# Reading a Nanobody Interface: Swaps Against a Transporter ATPase

The surface covered here mixes charge with grease. On the target, the maltodextrin ABC transporter ATP-binding protein from Mycoplasmatota, lysines K46, K61 and K68 sit on strands and a nearby loop. An acidic pair, D113 and D114, lies beside K115 where a loop runs into a helix. Among these charges are the oily or aromatic residues Y53, F112 and I117, and the polar N70 and N90. Proteins of this family hydrolyze ATP to power import of sugars into the cell.

The structures, and the verdicts on whether a swap helps or hurts binding, are all computed; nothing has been measured.

Target sequence: MKLGDKIILINEGRIIQHSSPQELYEKPLNLFAAKFIGYPEINLIKQDQNYSYYIRHNKIKIDEKSLKPNAIVVNKKHLGENINYTLEFNNFKINLLSKNNYEISSKLHISFDDKDILKYNQKGELVS

Starting nanobody: QVQLVETGGGLVQAGGSLRLSCAASGRTISDYHMAWFRQAPGTEREFVALILRTGITFYADSVKGRFVISRDNDKNMAYLQMNSLKSEDTAIYYCGAASRRFSGPPIYESDIDYWGQGTQVTVSS

Nanobody residues are numbered sequentially along the chain. Its CDR2 meets the target's acidic pair through L52, R53 and T54, while I56, T57 and F58 reach K46. CDR3 covers the rest, with R101 near K61, S111 and F112, and D111 paired with K68. CDR1 contributes H33, against D114. Each mutant below is compared with the baseline, meaning the best design so far.

## F58Y

Position 58 is in CDR2, where the baseline phenylalanine lies against the target's K46. The swap keeps the ring and adds a hydroxyl.

For the F58Y mutant, we'd expect binding to be stronger than the baseline's, so Y58 is carried forward. The tyrosine still rests on K46, while in CDR3 P106 leaves N70 and Y108 loses a hydrogen bond to the backbone of P69. The contacts don't show where the gain comes from; perhaps the hydroxyl suits this polar, charged neighborhood.

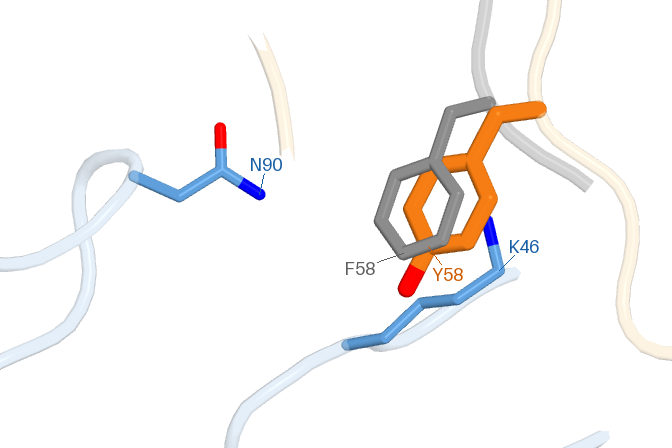
F58Y beside target residues K46 and N90, with the old side chain in gray, the new one in orange and the target's residues in blue. Dashes in these pictures mark polar contacts in a single prediction; the description keeps to bonds found in a majority of the models.

## F102K

F102, in CDR3, shares a backbone-to-backbone hydrogen bond with the target's F112 and also packs against it. The swap puts a charged, flexible lysine there.

Bottom line on F102K: much poorer predicted binding, and the baseline stands. The model finds no placement it can trust, so there are no new contacts to read. A plausible reason is that lysine cannot replace an aromatic ring against F112.

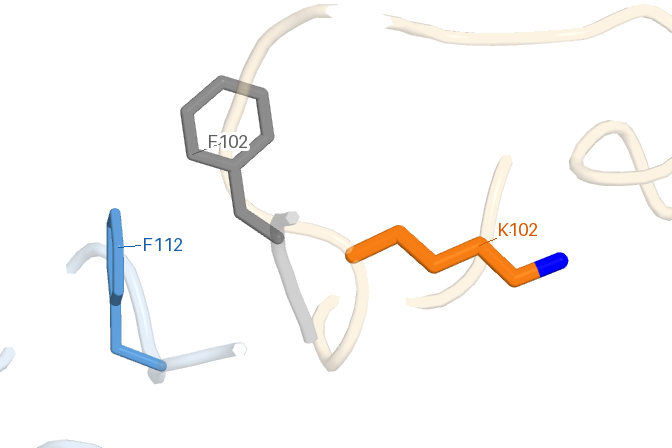
F102K near target residue F112, with the mutant laid onto the earlier design's pose.

## H33K and S103Y

This mutant changes two loops. H33, in CDR1, packs against the target's D114. S103, in CDR3, makes a backbone hydrogen bond to N70 and a side-chain one to H109.

Once H33K and S103Y are made, the interaction with the target is, by prediction, severely undermined, and the baseline is kept. Neither new residue can be placed reliably. Lysine's charge should in principle suit D114, so charge does not account for the result, and the two swaps cannot be separated.

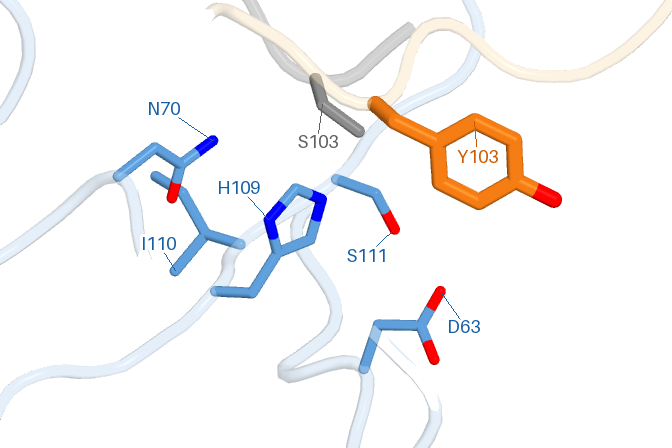
S103Y with target residues D63, N70, H109, I110 and S111.

## H33F and F102A

Again H33 starts against D114, and F102 starts with its backbone bond and ring packing at F112. Phenylalanine replaces the first, alanine the second.

For the H33F and F102A mutant, we'd expect binding to be far weaker than the baseline's, which therefore remains. F33 finds no lasting partner on the target. A102 keeps the backbone bond to F112 but not the packing, and R101 gives up S111 for the backbone of K59. Alanine's small size probably costs contact at F112, though F33 may contribute.

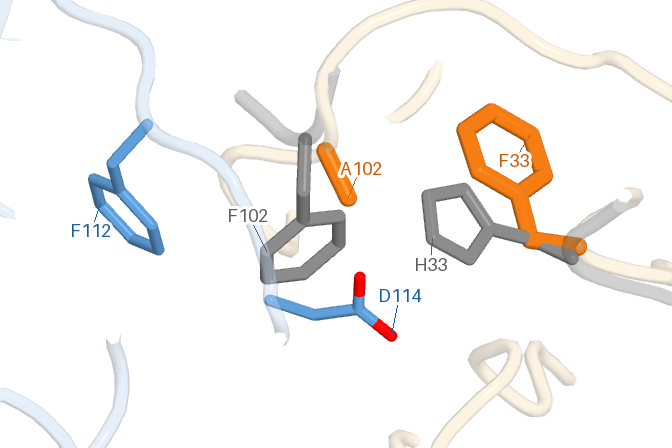
F102A and H33F with target residues F112 and D114.

## T54S and F102L

T54, in CDR2, hydrogen-bonds to D114 through both backbone and side chain, and packs on D114 and K115. F102 is as before. Serine and leucine take their places.

Bottom line on T54S with F102L: much poorer binding is predicted, and the baseline is unchanged. S54 keeps its hydrogen bonds to D114 but loses K115. L102 only grazes F112 and its backbone bond is gone, while H33 and R53 no longer pack on D114. Leucine is oily but not aromatic, which may be why it fills in poorly for phenylalanine.

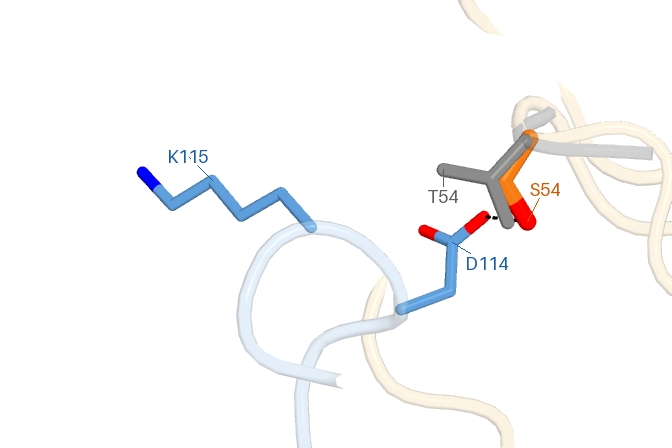
T54S with target residues D114 and K115.

## S103L and D111W

S103 bonds to N70 and H109, as described above. D111, also in CDR3, forms a salt bridge with the target's K68. Here they become leucine and tryptophan.

Once S103L and D111W are made, the interaction with the target is expected to be badly weakened; the baseline holds. No dependable pose emerges for either residue. Tryptophan removes the negative charge facing K68, a likely cost, but the pairing hides each swap's share.

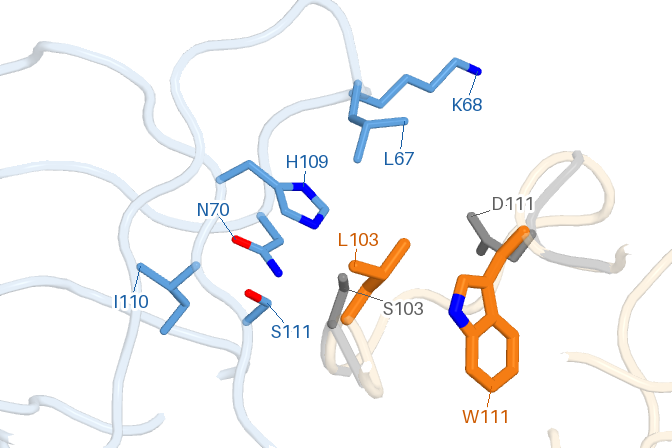
S103L and D111W with target residues L67, K68, N70, H109, I110 and S111.

## L52F and Y58S

Both positions are in CDR2. L52 packs on D114, and Y58 lies against K46. Phenylalanine enlarges the first side chain; serine shrinks the second.

For the L52F and Y58S mutant, we'd expect binding to be far weaker than the baseline's, so neither swap is adopted. The model cannot settle where the new residues sit. Serine has no ring to cover K46, which may explain part of the loss.

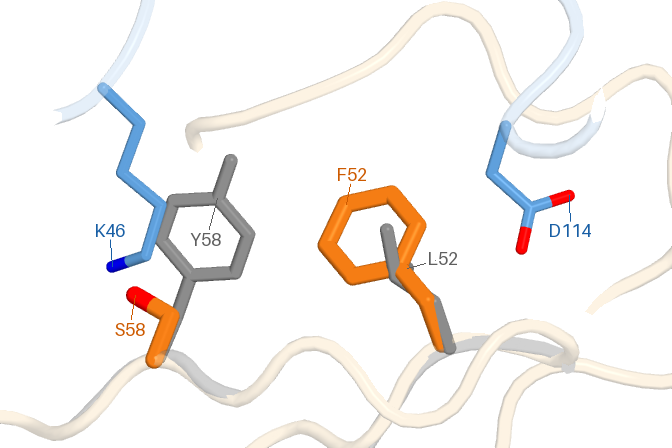
L52F and Y58S near target residues K46 and D114, with the mutant laid onto the earlier design's pose.

## R101L and S110P

R101, in CDR3, packs on K61, S111 and F112 and hydrogen-bonds to S111, despite the like charge of K61 nearby. S110, further along the loop, hydrogen-bonds to K68. Leucine and proline replace them.

Bottom line on R101L with S110P: much poorer binding, according to the model, and no change of baseline. The mutant has no pose worth interpreting. Leucine cannot make arginine's side-chain hydrogen bonds, a probable factor, although proline could also disturb the loop.

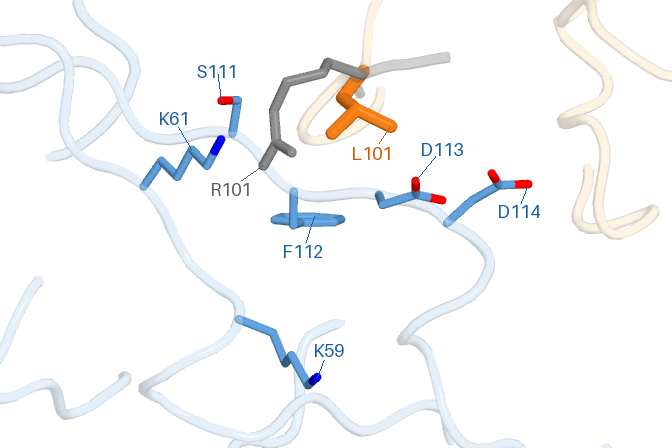
R101L near target residues K59, K61, S111, F112, D113 and D114, with the mutant laid onto the earlier design's pose.

## T54S

Now serine is tried at position 54 alone. The baseline threonine hydrogen-bonds to D114 and packs on both D114 and K115.

Once T54S is made, the interaction with the target is predicted to be weakened, and T54 stays. Both hydrogen bonds to D114 survive; the packing does not, and neighboring R53 also draws away from K115. The missing methyl group is the likely cause. The loss is smaller than when F102L came along, which suggests that leucine added harm of its own.

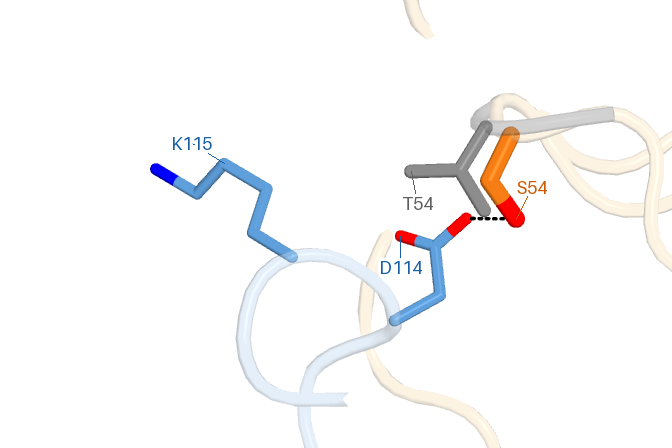
T54S with target residues D114 and K115.

## S103I and D111E

S103 bonds to N70 and H109, and D111 is salt-bridged to K68. Isoleucine brings an oily side chain to the first position; glutamate keeps the second one's charge on a longer arm.

For the S103I and D111E mutant, we'd expect binding to be stronger than the baseline's, and both swaps are carried forward. The pose shifts. I103 shares a backbone-to-backbone bond with F112, E111 has no steady contact, and F102 reaches K61. H33 leaves D114, while R101 forms a salt bridge with D113, an opposite-charge pairing that may underlie the gain.

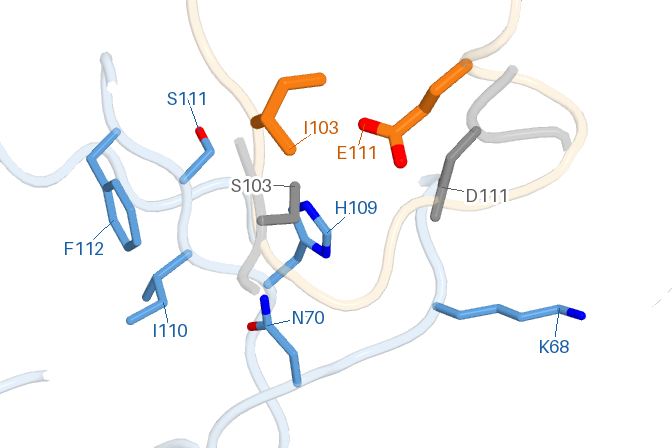
S103I and D111E with target residues K68, N70, H109, I110, S111 and F112.

## T54I and I103S

T54 still bonds to D114 and packs on D114 and K115. I103 holds its backbone bond with F112. This mutant makes 54 oily and returns 103 to serine.

Bottom line on T54I with I103S: poorer predicted binding, so the baseline keeps T54 and I103. I54 packs on D114 and I117 and retains only its backbone bond to D114. S103 recovers N70 and H109, but R101 swings from D113 back toward K61. Exchanging an attractive charge pair for a repulsive one may explain the drop, with I54's share unresolved.

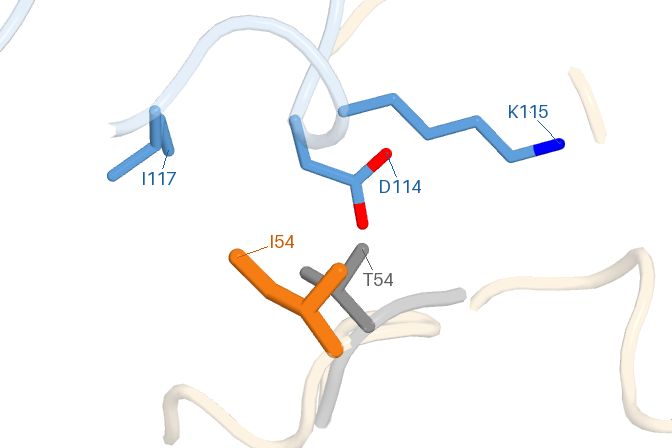
T54I with target residues D114, K115 and I117.

## L52K and F102W

L52 packs on D114, and F102 now covers K61, S111 and F112. Lysine and tryptophan are swapped in.

Once L52K and F102W are made, the interaction with the target is, in the computed view, severely undermined, and the baseline remains. The binder adopts a different pose: K52 has no steady contact and W102 lands on E88, N91, F92 and K93. Tryptophan's greater bulk may not fit the original site, but lysine could equally be at fault.

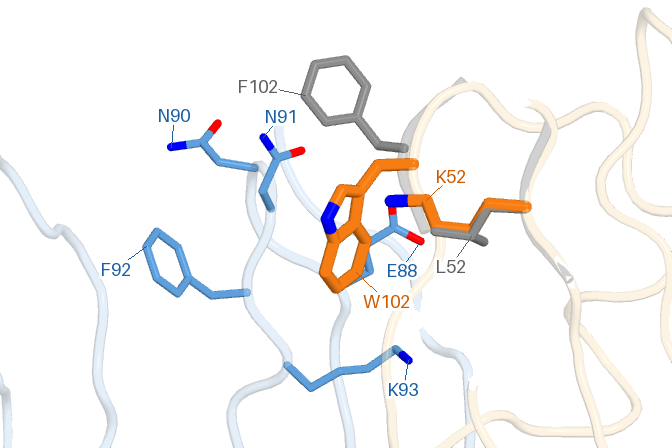
F102W and L52K with target residues E88, N90, N91, F92 and K93, with the old binder laid onto the new pose.

## R53K and P105T

R53, in CDR2, forms salt bridges with D113 and D114, adds a backbone hydrogen bond to D114 and packs on D114 and K115. P105, in CDR3, packs on F112 and bonds to N70 through its backbone. Lysine and threonine replace them.

For the R53K and P105T mutant, we'd expect binding to be far weaker than the baseline's, which is retained. K53 keeps only the backbone bond. T105 gains hydrogen bonds to N90 but leaves F112. Losing the salt bridges is the likelier cost, since lysine carries the charge yet does not re-form them here.

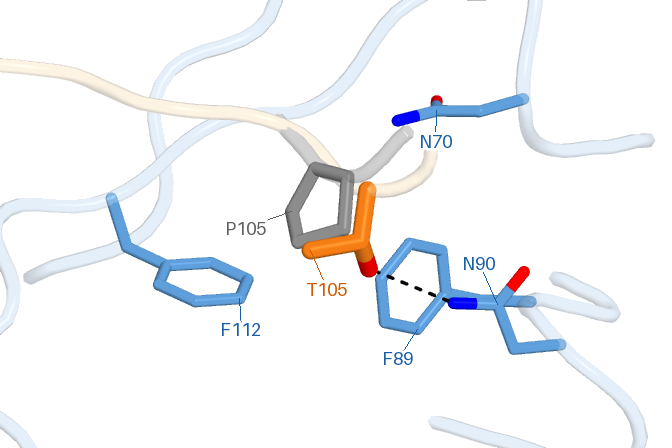
P105T with target residues N70, F89, N90 and F112.

## F102Y and I103W

F102 packs on K61, S111 and F112; I103 has its backbone bond with F112. Tyrosine adds a hydroxyl to the first ring, and tryptophan puts a large aromatic at the second position.

Bottom line on F102Y with I103W: improved binding is predicted, and both enter the baseline. Y102 covers K61, F112 and D113, W103 preserves the backbone bond, and P105 now also packs on F89. A polar-edged ring plausibly suits this mix of charge and aromatic surface, but the two swaps cannot be credited separately.

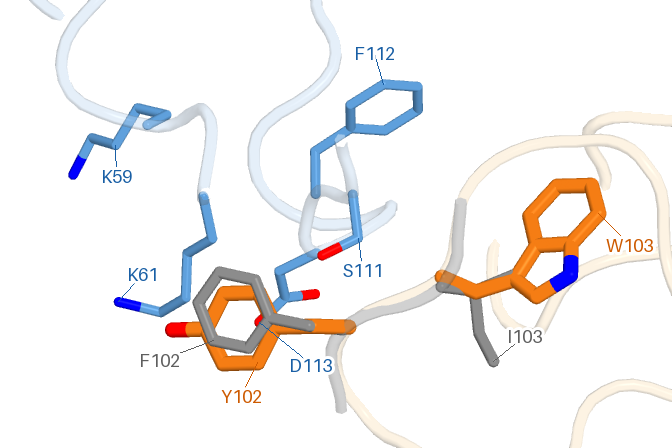
F102Y and I103W with target residues K59, K61, S111, F112 and D113.

## S110M

S110 sits near the end of CDR3 and touches K68 only lightly. Methionine is longer and oilier.

Once S110M is made, the interaction with the target is expected to be preserved much as in the baseline, which keeps its serine. M110 does pack on K68, but the added contact brings no predicted gain, perhaps because an oily chain offers little to a charged lysine.

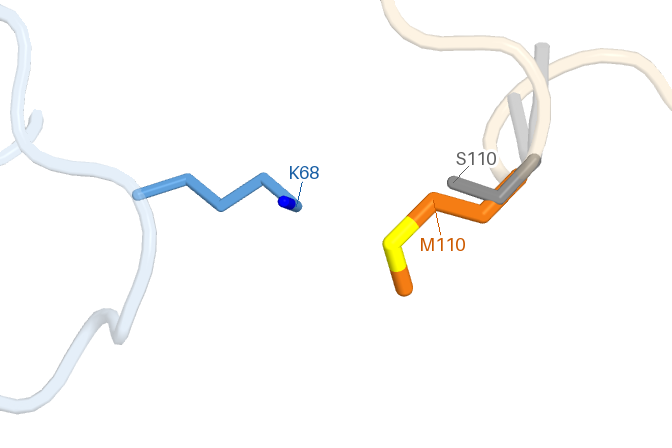
S110M with target residue K68.

## Y58T and Y108Q

Y58 lies on K46 from CDR2, and Y108 packs on K68 from CDR3. Both tyrosines are replaced, by threonine and glutamine.

For the Y58T and Y108Q mutant, we'd expect binding to be far weaker than the baseline's, so both tyrosines stay. The pose shifts, T58 hardly reaches K46, and R53 no longer packs on D114. Q108 still packs on K68. Loss of the ring at 58 is a reasonable suspect, but not a proven one.

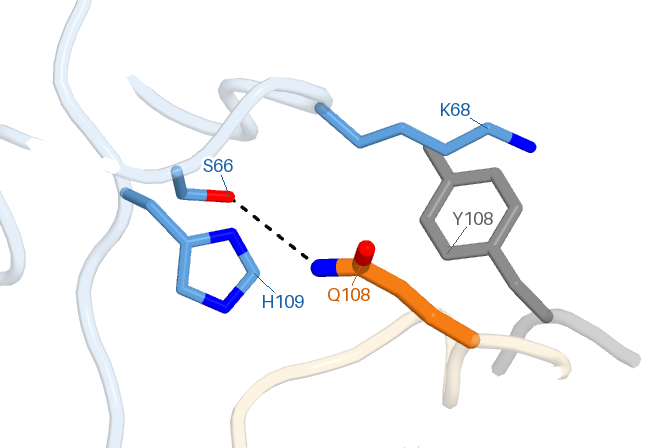
Y108Q with target residues S66, K68 and H109.

## R53V and G104L

R53 holds its salt bridges to D113 and D114. G104, in CDR3, brushes N70, H109, I110, S111 and F112. Valine and leucine take over.

Bottom line on R53V with G104L: much poorer binding by prediction, leaving the baseline as it was. The model offers no pose to lean on. Valine has no charge to answer the acidic pair, a probable cost, while leucine's bulk in place of glycine may add to it.

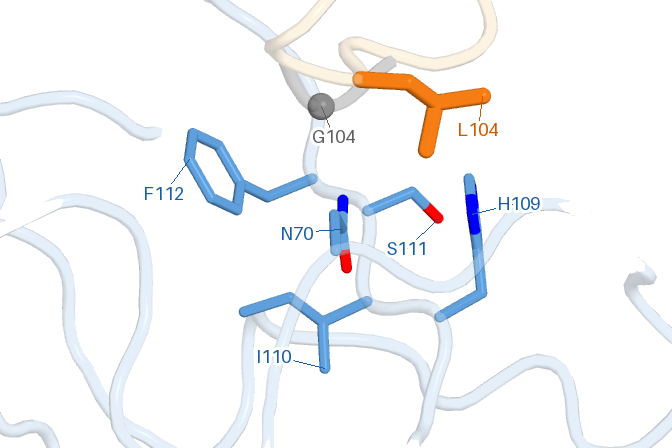
G104L with target residues N70, H109, I110, S111 and F112.

## I56T

I56, in CDR2, packs on K46, Y53 and I117. Threonine is smaller and more polar, and it is the only change.

Once I56T is made, the interaction with the target is predicted to be severely undermined, and I56 remains. No reliable pose is available, but with a single swap the loss belongs to this position. Threonine likely gives up oily contact with Y53 and I117.

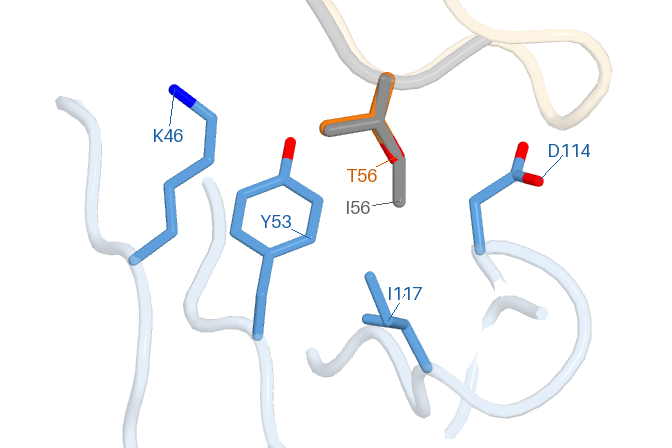
I56T near target residues K46, Y53, D114 and I117, with the mutant laid onto the earlier design's pose.

## The design that results

The best design overall is the F102Y and I103W mutant. Relative to the start it carries F58Y, F102Y, S103W and D111E, and its predicted binding is far stronger.

Final nanobody: QVQLVETGGGLVQAGGSLRLSCAASGRTISDYHMAWFRQAPGTEREFVALILRTGITYYADSVKGRFVISRDNDKNMAYLQMNSLKSEDTAIYYCGAASRRYWGPPIYESEIDYWGQGTQVTVSS

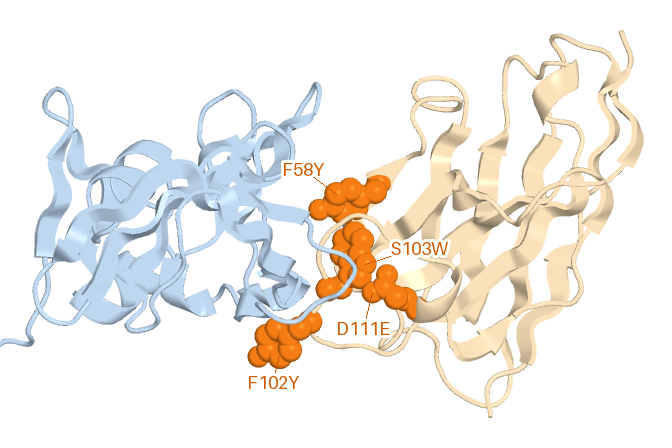
The whole final complex, with the target in pale blue, the binder in pale orange and the side chains that differ from the start as orange spheres.

## What this target wants from a binder

The predictions favor a CDR2 that answers the acidic corner. Position 53 wants arginine, for its salt bridges with D113 and D114; lysine and valine both fared badly, though each came with a second swap. Position 54 wants threonine, which combines hydrogen bonds to D114 with packing. Serine alone weakens it, and isoleucine did no better in company. Position 56 wants an oily side chain against Y53 and I117, with threonine clearly disfavored. Position 58 wants an aromatic ring over K46, and tyrosine is preferred to phenylalanine. Leucine at 52 is best left alone, since its replacements appeared only in failing pairs.

In CDR3, position 102 wants a ring of moderate size near F112. Lysine alone is strongly disfavored, and alanine, leucine and tryptophan all appeared in poor pairs. Position 101 favors arginine, especially when it can reach D113. Position 103 is harder to read: isoleucine and tryptophan appear in improved designs, leucine and tyrosine in poor ones, always with a partner swap. Glycine at 104, proline at 105 and tyrosine at 108 are sensible to keep, on similarly paired evidence.

Near K68 there is more freedom. Glutamate at 111 is acceptable even without a steady contact, and methionine at 110 changes little. The main things to avoid are losing the positive charge that faces D113 and D114, trimming the oily contact at 56, and removing the rings at 58 and 102. A new contact is not automatically a gain, as S110M shows.